# Side-chain chemistry at a nanobody interface with an actinomycete regulator

The target, a putative transcriptional regulator from Actinomycetes: MRSFGELEARVMTSLWEADRPATVHEVVADLGERKAVAYTTVITVLERLRNKGWVSRSREGRSYRYATTATEHEYSAHLMSQVLEEAPDRSAALLSFAGQLEASELRALLDALGVESEGDGGSRE

The starting nanobody (VHH): QLQLVESGGGLVQAGGSMRLSCAASRNIFLYNMGWHRQAPGKQRELVAKIVFTYINYADSVKGRFTISRDNTKNTVYLQMNSLKVEDTAVYYCAAVGGDDGTEYWGQGTQVTVSS

The predicted pose of the binder on its target:
């Protein structure tokens, strides 16, 4: 199971927080507010993220603009799927995870999946 | 270790429609999925890719082709409408691992559009 490396995470956060697709210079400037990062390093990280499919690139004049292909919560869902795929017993892992959910969260999940509750113990929908 | 198996190719008349399927041996949610094609004597080119709700198409197929997926069946689809002779190619399903960038390719399925 792997999340983004430190610099990849910083770049993704910069892109998720941007109002619109960003140039390399804009990402460098944003990251440089805390710790300077070389322009060529940011390019390398952006292209690595693009190769993995997390970032898209479009041309604007002679430069490129970068945007994410997924929201932060979609990335979180990807990480959860990795955990499940590697679990020795997927069903047991899911049941244990579901057992940690609050009743309202579980109900919201079941409603979103179209699972209907019937009988006395069921929720009012 | 991901295995991808394409199906649904064949012969179709120009103007017709065809749907390709790509069955994956693992949860496709772990991968960034796409379709590529290679016409005789040409380089393989991206046709469509899908990452969650983000979808991108080659200009040559926009408005005619639709990529979709069914996570419950671990299957990605390519619906091809208004087919042209220029769409004749071997179509490949591709997956890219979201954590490591590893590329996986299917064996391909032939699509032939006759005039």
């Amino acid at each position: 199971m792997r999340s983004f490396g430190e610099l990849e995470a910083r770049v993704m956060t910069s892109l998720w927080e941007a109002d619109r697709p960003a140039t390399v210079h804009e990402v460098v400037a944003d990251l440089g507010e805390r710790k300077a990062v070389a322009y060529t390093t940011v390019i390398t990280v952006l292209e690595r993220l693009r190769n993995k499919g997390w970032v898209s690139r479009s041309r604007e004049g002679r430069s490129y603009r970068y945007a994410t292909t997924a929201t932060e919560h979609e990335y979180s869902a990807h990480l959860m799927s990795q955990v499940l795929e590697e679990a020795p017993d997927r069903s047991a892992a899911l049941l244990s995870f579901a057992g940690q959910l609050e009743a309202s969260e579980l109900r919201a999940l079941l409603d979103a999946l179209g699972v209907e509750s019937e009988g006395d113990g069921g929720s009012r929908e | 270790q991901l295995q991808l198996v394409e199906s649904g190719g064949g012969l179709v008349q120009a103007g017709g429609s065809m749907r390709l399927s790509c069955a994956a041996s693992r949860n496709i949610f772990l991968y960034n999925m796409g379709w590529h094609r290679q016409a005789p004597g040409k380089q393989r080119e991206l046709v469509a890719k899908i990452v969650f709700t983000y979808i991108n198409y080659a200009d040559s197929v926009k408005g005619r082709f639709t990529i979709s997926r069914d996570n419950t069946k671990n299957t990605v689809y390519l619906q091809m409408n208004s087919l042209k002779v220029e769409d004749t190619a071997v179509y490949y399903c591709a997956a890219v691992g979201g954590d490591d960038g590893t590329e996986y390719w299917g064996q391909g399925t032939q699509v032939t559009v006759s005039s």

The site on the target combines a helical face (E74, A77, H78, S81, Q82 and E85), a stretch from N51 to S56, and the loop residues R2, T69 and A70. Numbering is sequential along each chain, with no antibody scheme applied. All structures and effects on binding described here come from computation, and none is measured in an experiment. Each trial edits the nanobody and is compared with the parent sequence, meaning the best design up to that point.

## CDR1 and CDR3, from the helix to target K52

Trial 1 changes F to R at position 29 and V to E at position 96, and the predicted effect is strongly negative. In the parent sequence, F29 lies against target A77, H78 and S81, while V96 rests on target K52. The variant has no reliable pose. Both edits put a charge where a hydrophobic side chain packs, so the cost of burying charge is a plausible cause.

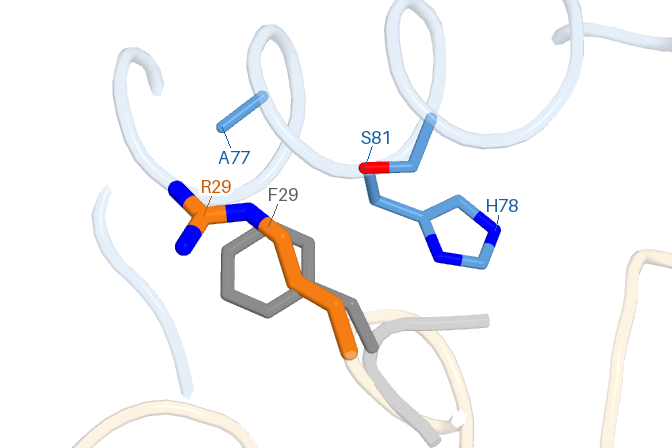
F to R at position 29 is laid onto the parent sequence's pose near target A77, H78 and S81, with the old side chain gray, the new one orange and target residues blue. Each close-up shows one of several predicted models, with close polar atoms joined by dashes; the text goes by what most predictions agree on, which may be fewer bonds.

Trial 2 pairs F to Y at position 29 with G to E at position 98. Its predicted effect is also strongly negative. Binder G98 normally makes a backbone hydrogen bond to target W54, but this variant cannot be placed with confidence. Either the added hydroxyl or the acidic side chain could be hard to accommodate.

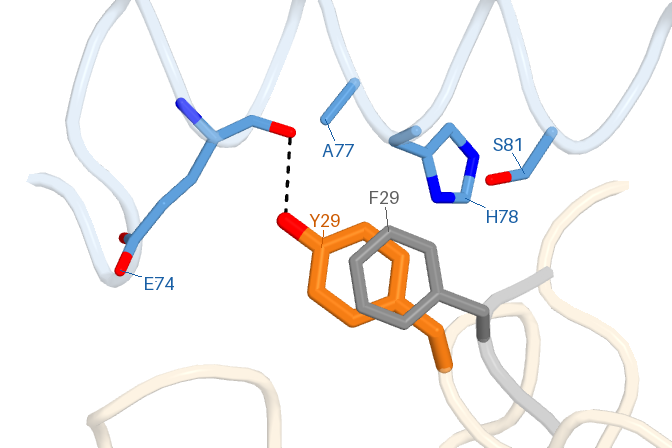
F to Y at position 29 is shown with target E74, A77, H78 and S81.

In trial 3, N to A at position 32 and G to D at position 97 have a positive predicted effect. Binder N32 hydrogen-bonds to the backbone of target K52 and leans on target G53, whereas alanine only grazes them. Position 97 hardly reaches K52 before or after. Elsewhere, binder T53 gains a hydrogen bond to target E74, and binder F29 loses its backbone bond to target H78. The contacts do not clearly explain the gain, though the loops may settle differently. Both edits enter the parent sequence.

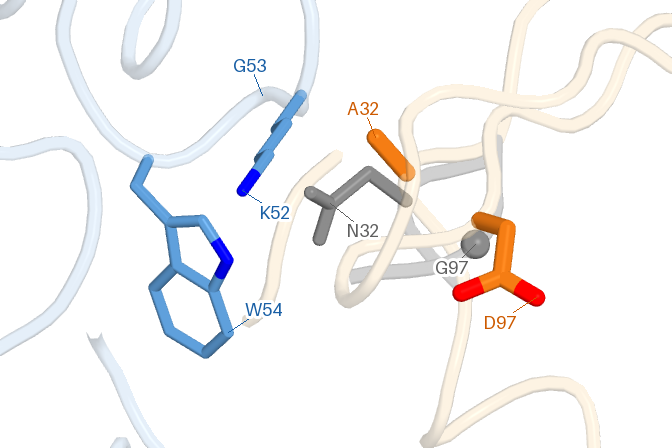
N to A at position 32 and G to D at position 97 appear beside target K52, G53 and W54.

## CDR1 on the helix and CDR2 near the strand

Trial 4 makes L to N at position 30 and Y to H at position 54, with a large negative predicted effect. Binder L30 spans target H78, S81, Q82 and E85, and binder Y54 covers target S56 and T69. No dependable pose emerges. Leucine can pack against the carbon portions of polar side chains, a job that asparagine probably does poorly, and histidine offers a smaller ring than tyrosine.

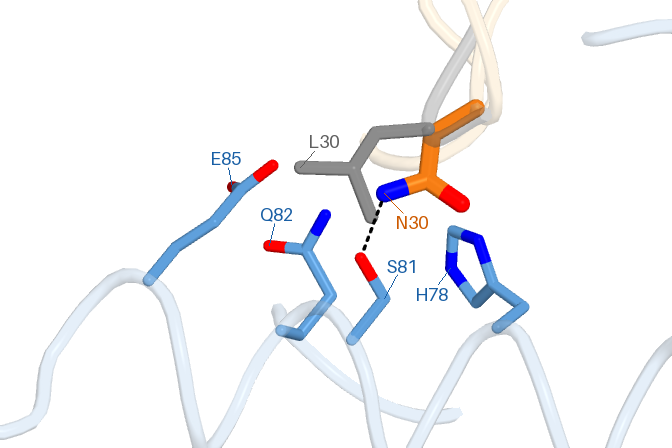
L to N at position 30 is drawn with target H78, S81, Q82 and E85.

For trial 5, the edits are R to K at position 26 and F to G at position 29. The predicted effect is negative. Binder R26, which forms a salt bridge with target E85 in the starting design, only brushes it in this parent sequence, and lysine makes no lasting contact. Glycine reduces the packing of F29 to a faint touch on target H78, so the missing ring seems the likelier cause.

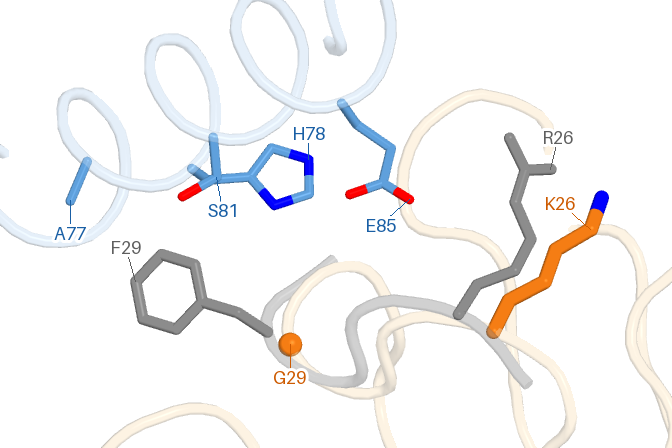
R to K at position 26 and F to G at position 29 are shown with target A77, H78, S81 and E85.

Trial 6 takes R to N at position 26 and F to V at position 29, and here the predicted effect is strongly negative. The variant's placement is too uncertain to read contacts from. A short, branched valine may be unable to cover target A77, H78 and S81 as phenylalanine does.

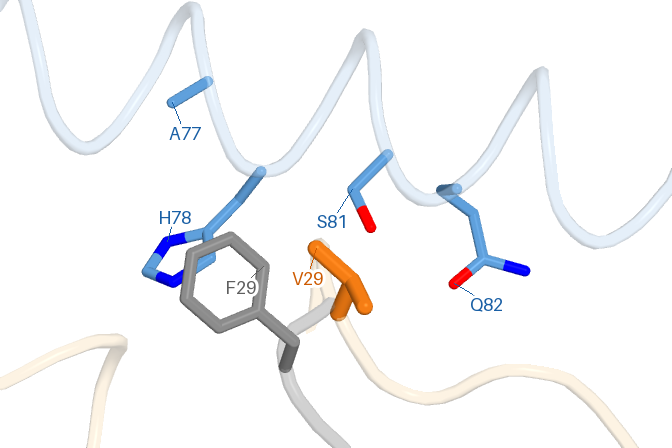
F to V at position 29 appears with target A77, H78, S81 and Q82.

L to F at position 30 and Y to V at position 54 make up trial 7, whose predicted effect is sharply negative. Both new residues are hydrophobic, yet no trustworthy pose results. Shape may therefore matter: phenylalanine could crowd the target helix, or valine could fall short of target S56 and T69.

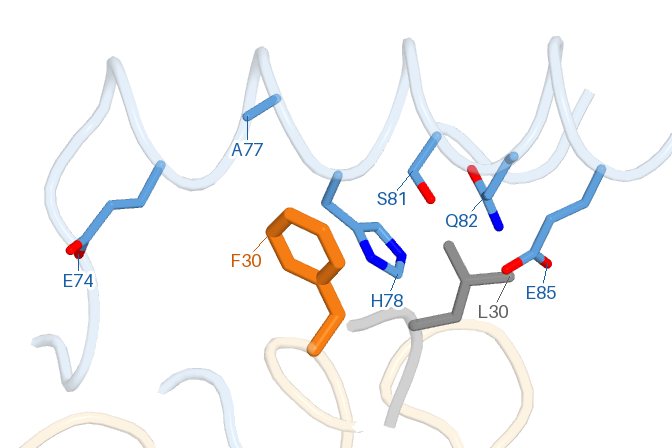
L to F at position 30 is drawn near target H78, S81, Q82 and E85.

## Around the CDR2 loop

Trial 8 combines N to S at position 27 with F to P at position 52, for a strongly negative predicted effect. Binder N27 only skims target S81 and E85, while binder F52 sits against target W54, A70 and E74. The new contacts cannot be resolved. Proline is the more natural suspect, since it removes an aromatic surface and constrains the backbone.

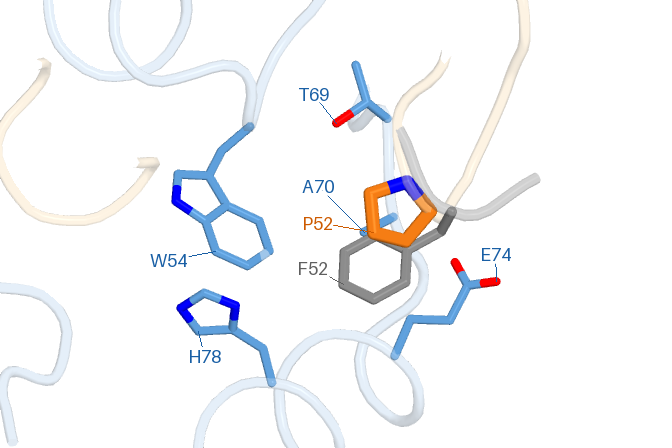
F to P at position 52 is laid onto the parent sequence's pose near target W54, A70 and E74.

Trial 9 introduces L to Y at position 30 and Y to Q at position 54. Again the predicted effect is strongly negative, and no reliable pose replaces the packing on the target's helix and strand. Three different pairs at these positions now fare badly, which suggests that at least one of binder L30 and Y54 is hard to replace.

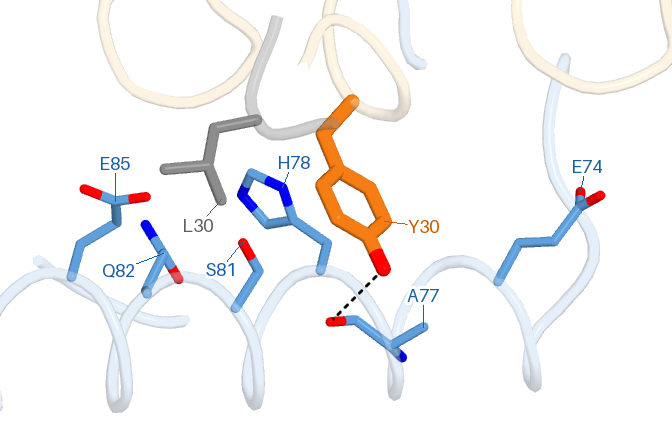
L to Y at position 30 is shown near target H78, S81, Q82 and E85.

With Y to N at position 54 and D to S at position 99, trial 10 has a large negative predicted effect. In the parent sequence, D99 lies against target R2 and makes a backbone hydrogen bond to target K52. The variant has no well-defined placement. Losing a negative charge near these basic residues could hurt, as could losing the ring over target S56 and T69.

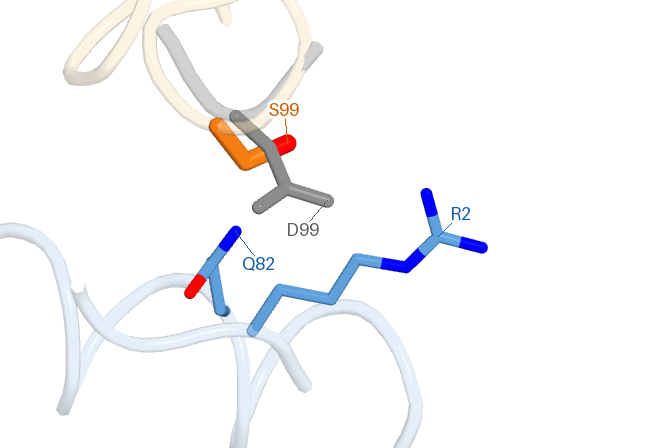
D to S at position 99 is laid onto the parent sequence's pose beside target R2 and Q82.

Trial 11 changes F to H at position 52 and T to S at position 53, and the predicted effect is positive. Histidine keeps the packing against target A70 and E74 but gives up target W54. Serine retains threonine's hydrogen bond to target E74, so that bond does not appear to need the methyl group. No added contact accounts for the gain, and neither edit can be credited alone. Both are carried forward.

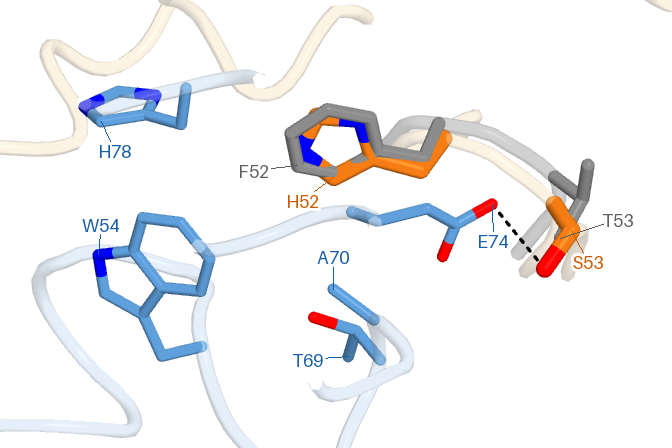
F to H at position 52 and T to S at position 53 appear with target W54, A70 and E74.

In trial 12, F to V at position 29 accompanies H to Y at position 52. The predicted effect is strongly negative. The new tyrosine lies against target W54 and E74 and hydrogen-bonds to target H78, although it leaves target A70. Valine keeps just a glancing contact with target S81. As in trial 6, poor coverage of the helix is a plausible cause.

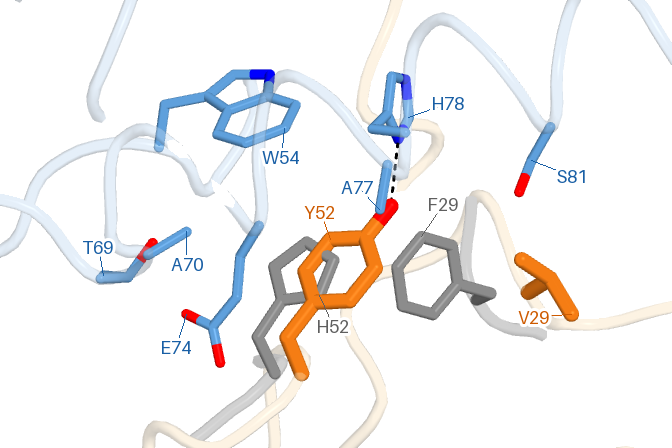
F to V at position 29 and H to Y at position 52 are drawn with target W54, E74, A77, H78 and S81.

Trial 13, with L to N at position 30 and S to Y at position 53, also has a strongly negative predicted effect. The parent sequence uses these positions to pack against target H78, S81 and Q82 and to hydrogen-bond to target E74. Without a credible pose, weaker packing by asparagine cannot be separated from crowding by tyrosine.

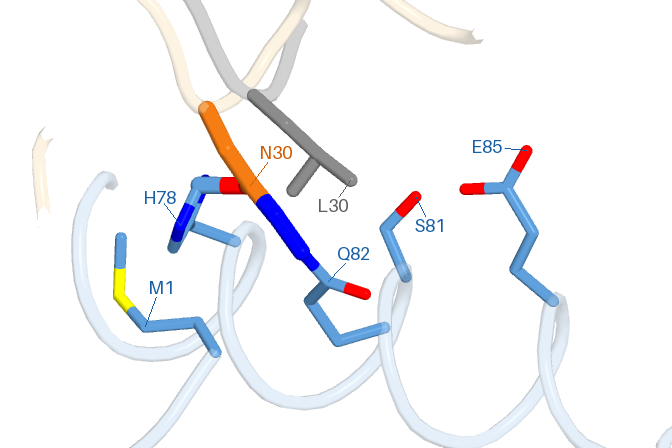
L to N at position 30 is shown near target H78, S81, Q82 and E85.

Trial 14 makes F to L at position 29 and Y to E at position 54. The predicted effect is heavily negative, and the variant's position on the target is uncertain. Leucine lacks the flat face that phenylalanine presents to the helix, while glutamate puts a charge where a ring meets target S56 and T69. Either could be responsible.

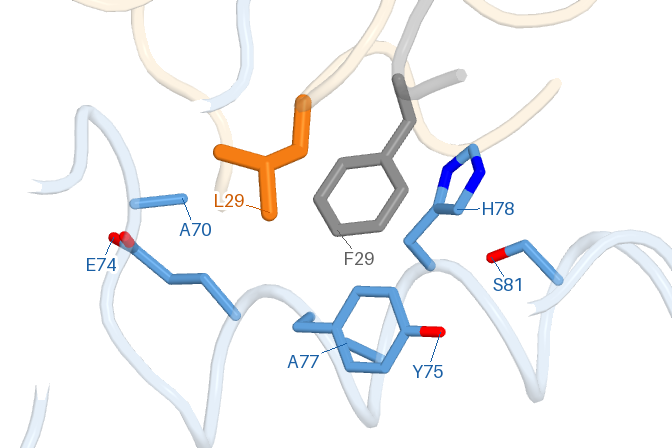
F to L at position 29 appears near target E74, A77, H78 and S81.

## The surface around target W54 and H78

Trial 15 changes D to F at position 97 and G to R at position 98, giving a negative predicted effect. Position 97 goes from grazing target K52 to having no stable contact. Arginine keeps the backbone bond to target W54, packs against target W54 and H78, and hydrogen-bonds to the backbone of target G53. However, binder H52 loses target A70, and binder S53 loses its bond to target E74. The gains in CDR3 may come at the expense of CDR2.

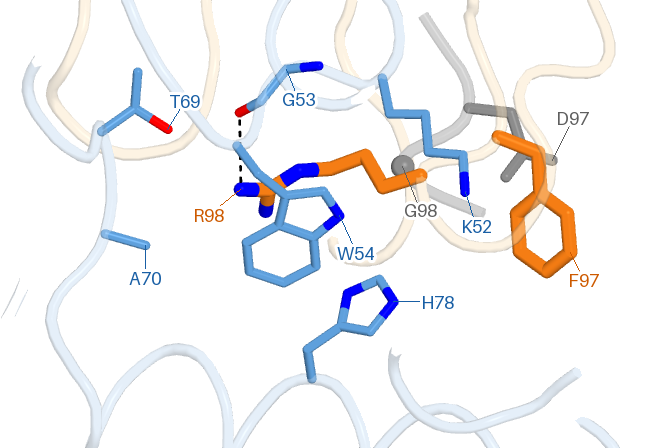
D to F at position 97 and G to R at position 98 are shown with target K52, G53, W54 and H78.

Trial 16 joins F to Y at position 29 with G to L at position 98. The predicted effect is roughly neutral, so the parent sequence stays. Tyrosine keeps target A77 and H78, drops S81 and hydrogen-bonds to the backbone of target E74. Leucine adds packing against target G53, W54 and H78 while preserving the backbone bond, and binder H52 now reaches target W54. Tyrosine is thus tolerable here, which points toward glutamate as the problem in trial 2, although the parent sequences differ.

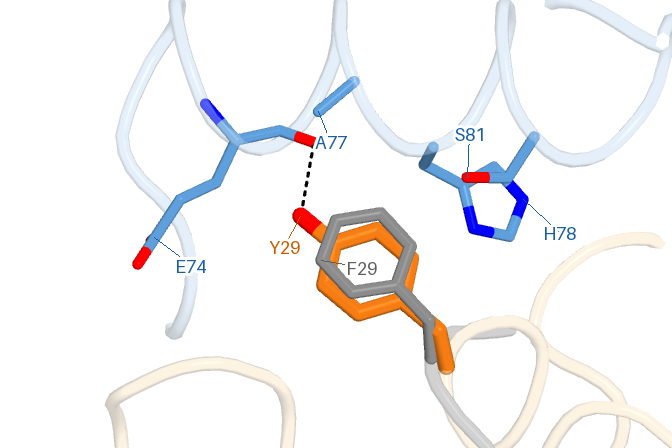
F to Y at position 29 is drawn with target E74, A77, H78 and S81.

In trial 17, H to F at position 52 and G to L at position 98 have a positive predicted effect, and both are kept. Phenylalanine adds target W54 and H78 to the contacts histidine makes with target A70 and E74. Leucine again covers target G53, W54 and H78 with the backbone bond intact. Two hydrophobic side chains sharing the same target rings could explain the gain, but neither edit is tested alone.

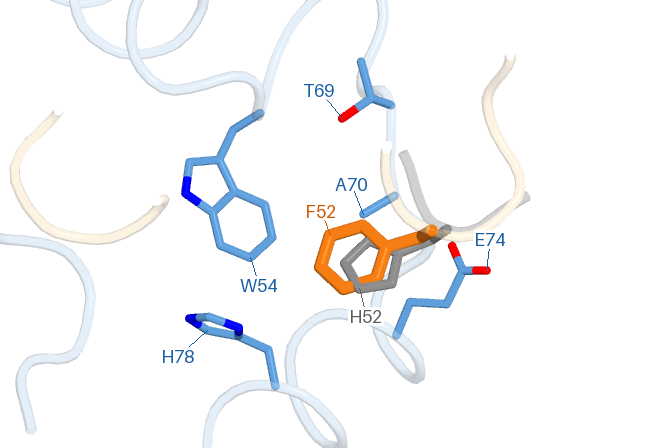
H to F at position 52 appears with target W54, A70, E74 and H78.

## The interface as a whole

The best design overall comes from trial 17: QLQLVESGGGLVQAGGSMRLSCAASRNIFLYAMGWHRQAPGKQRELVAKIVFSYINYADSVKGRFTISRDNTKNTVYLQMNSLKVEDTAVYYCAAVDLDDGTEYWGQGTQVTVSS

It differs from the start by N to A at position 32, T to S at position 53, G to D at position 97 and G to L at position 98. Together their predicted effect is strongly positive, and the modelled interface is moderately confident.

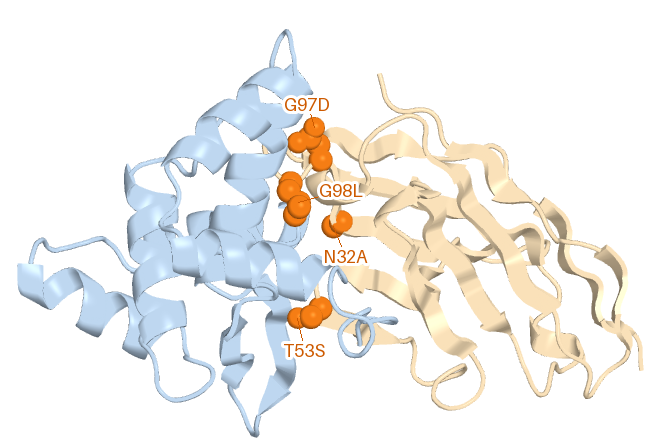
The whole final complex shows the target in pale blue and the binder in pale orange, with side chains that differ from the start as orange spheres.

Against the target helix, the predictions favor an aromatic ring at binder position 29 and leucine at 30. In CDR2 they favor phenylalanine at 52, with histidine workable, a small hydroxyl side chain at 53 to bond with target E74, and tyrosine at 54 over target S56 and T69. In CDR3, the preferred arrangement has valine at 96 against target K52, leucine at 98 against target W54 and H78, and aspartate at 99 hydrogen-bonding to target K52, H78 and Q82.

Because the edits come in pairs, advice on any single position is an inference. With that caution, the predictions favor avoiding small or charged residues at binder position 29, asparagine or bulky rings at 30, proline at 52, a large side chain at 53, replacement of the tyrosine at 54, and charge at 96 or 98.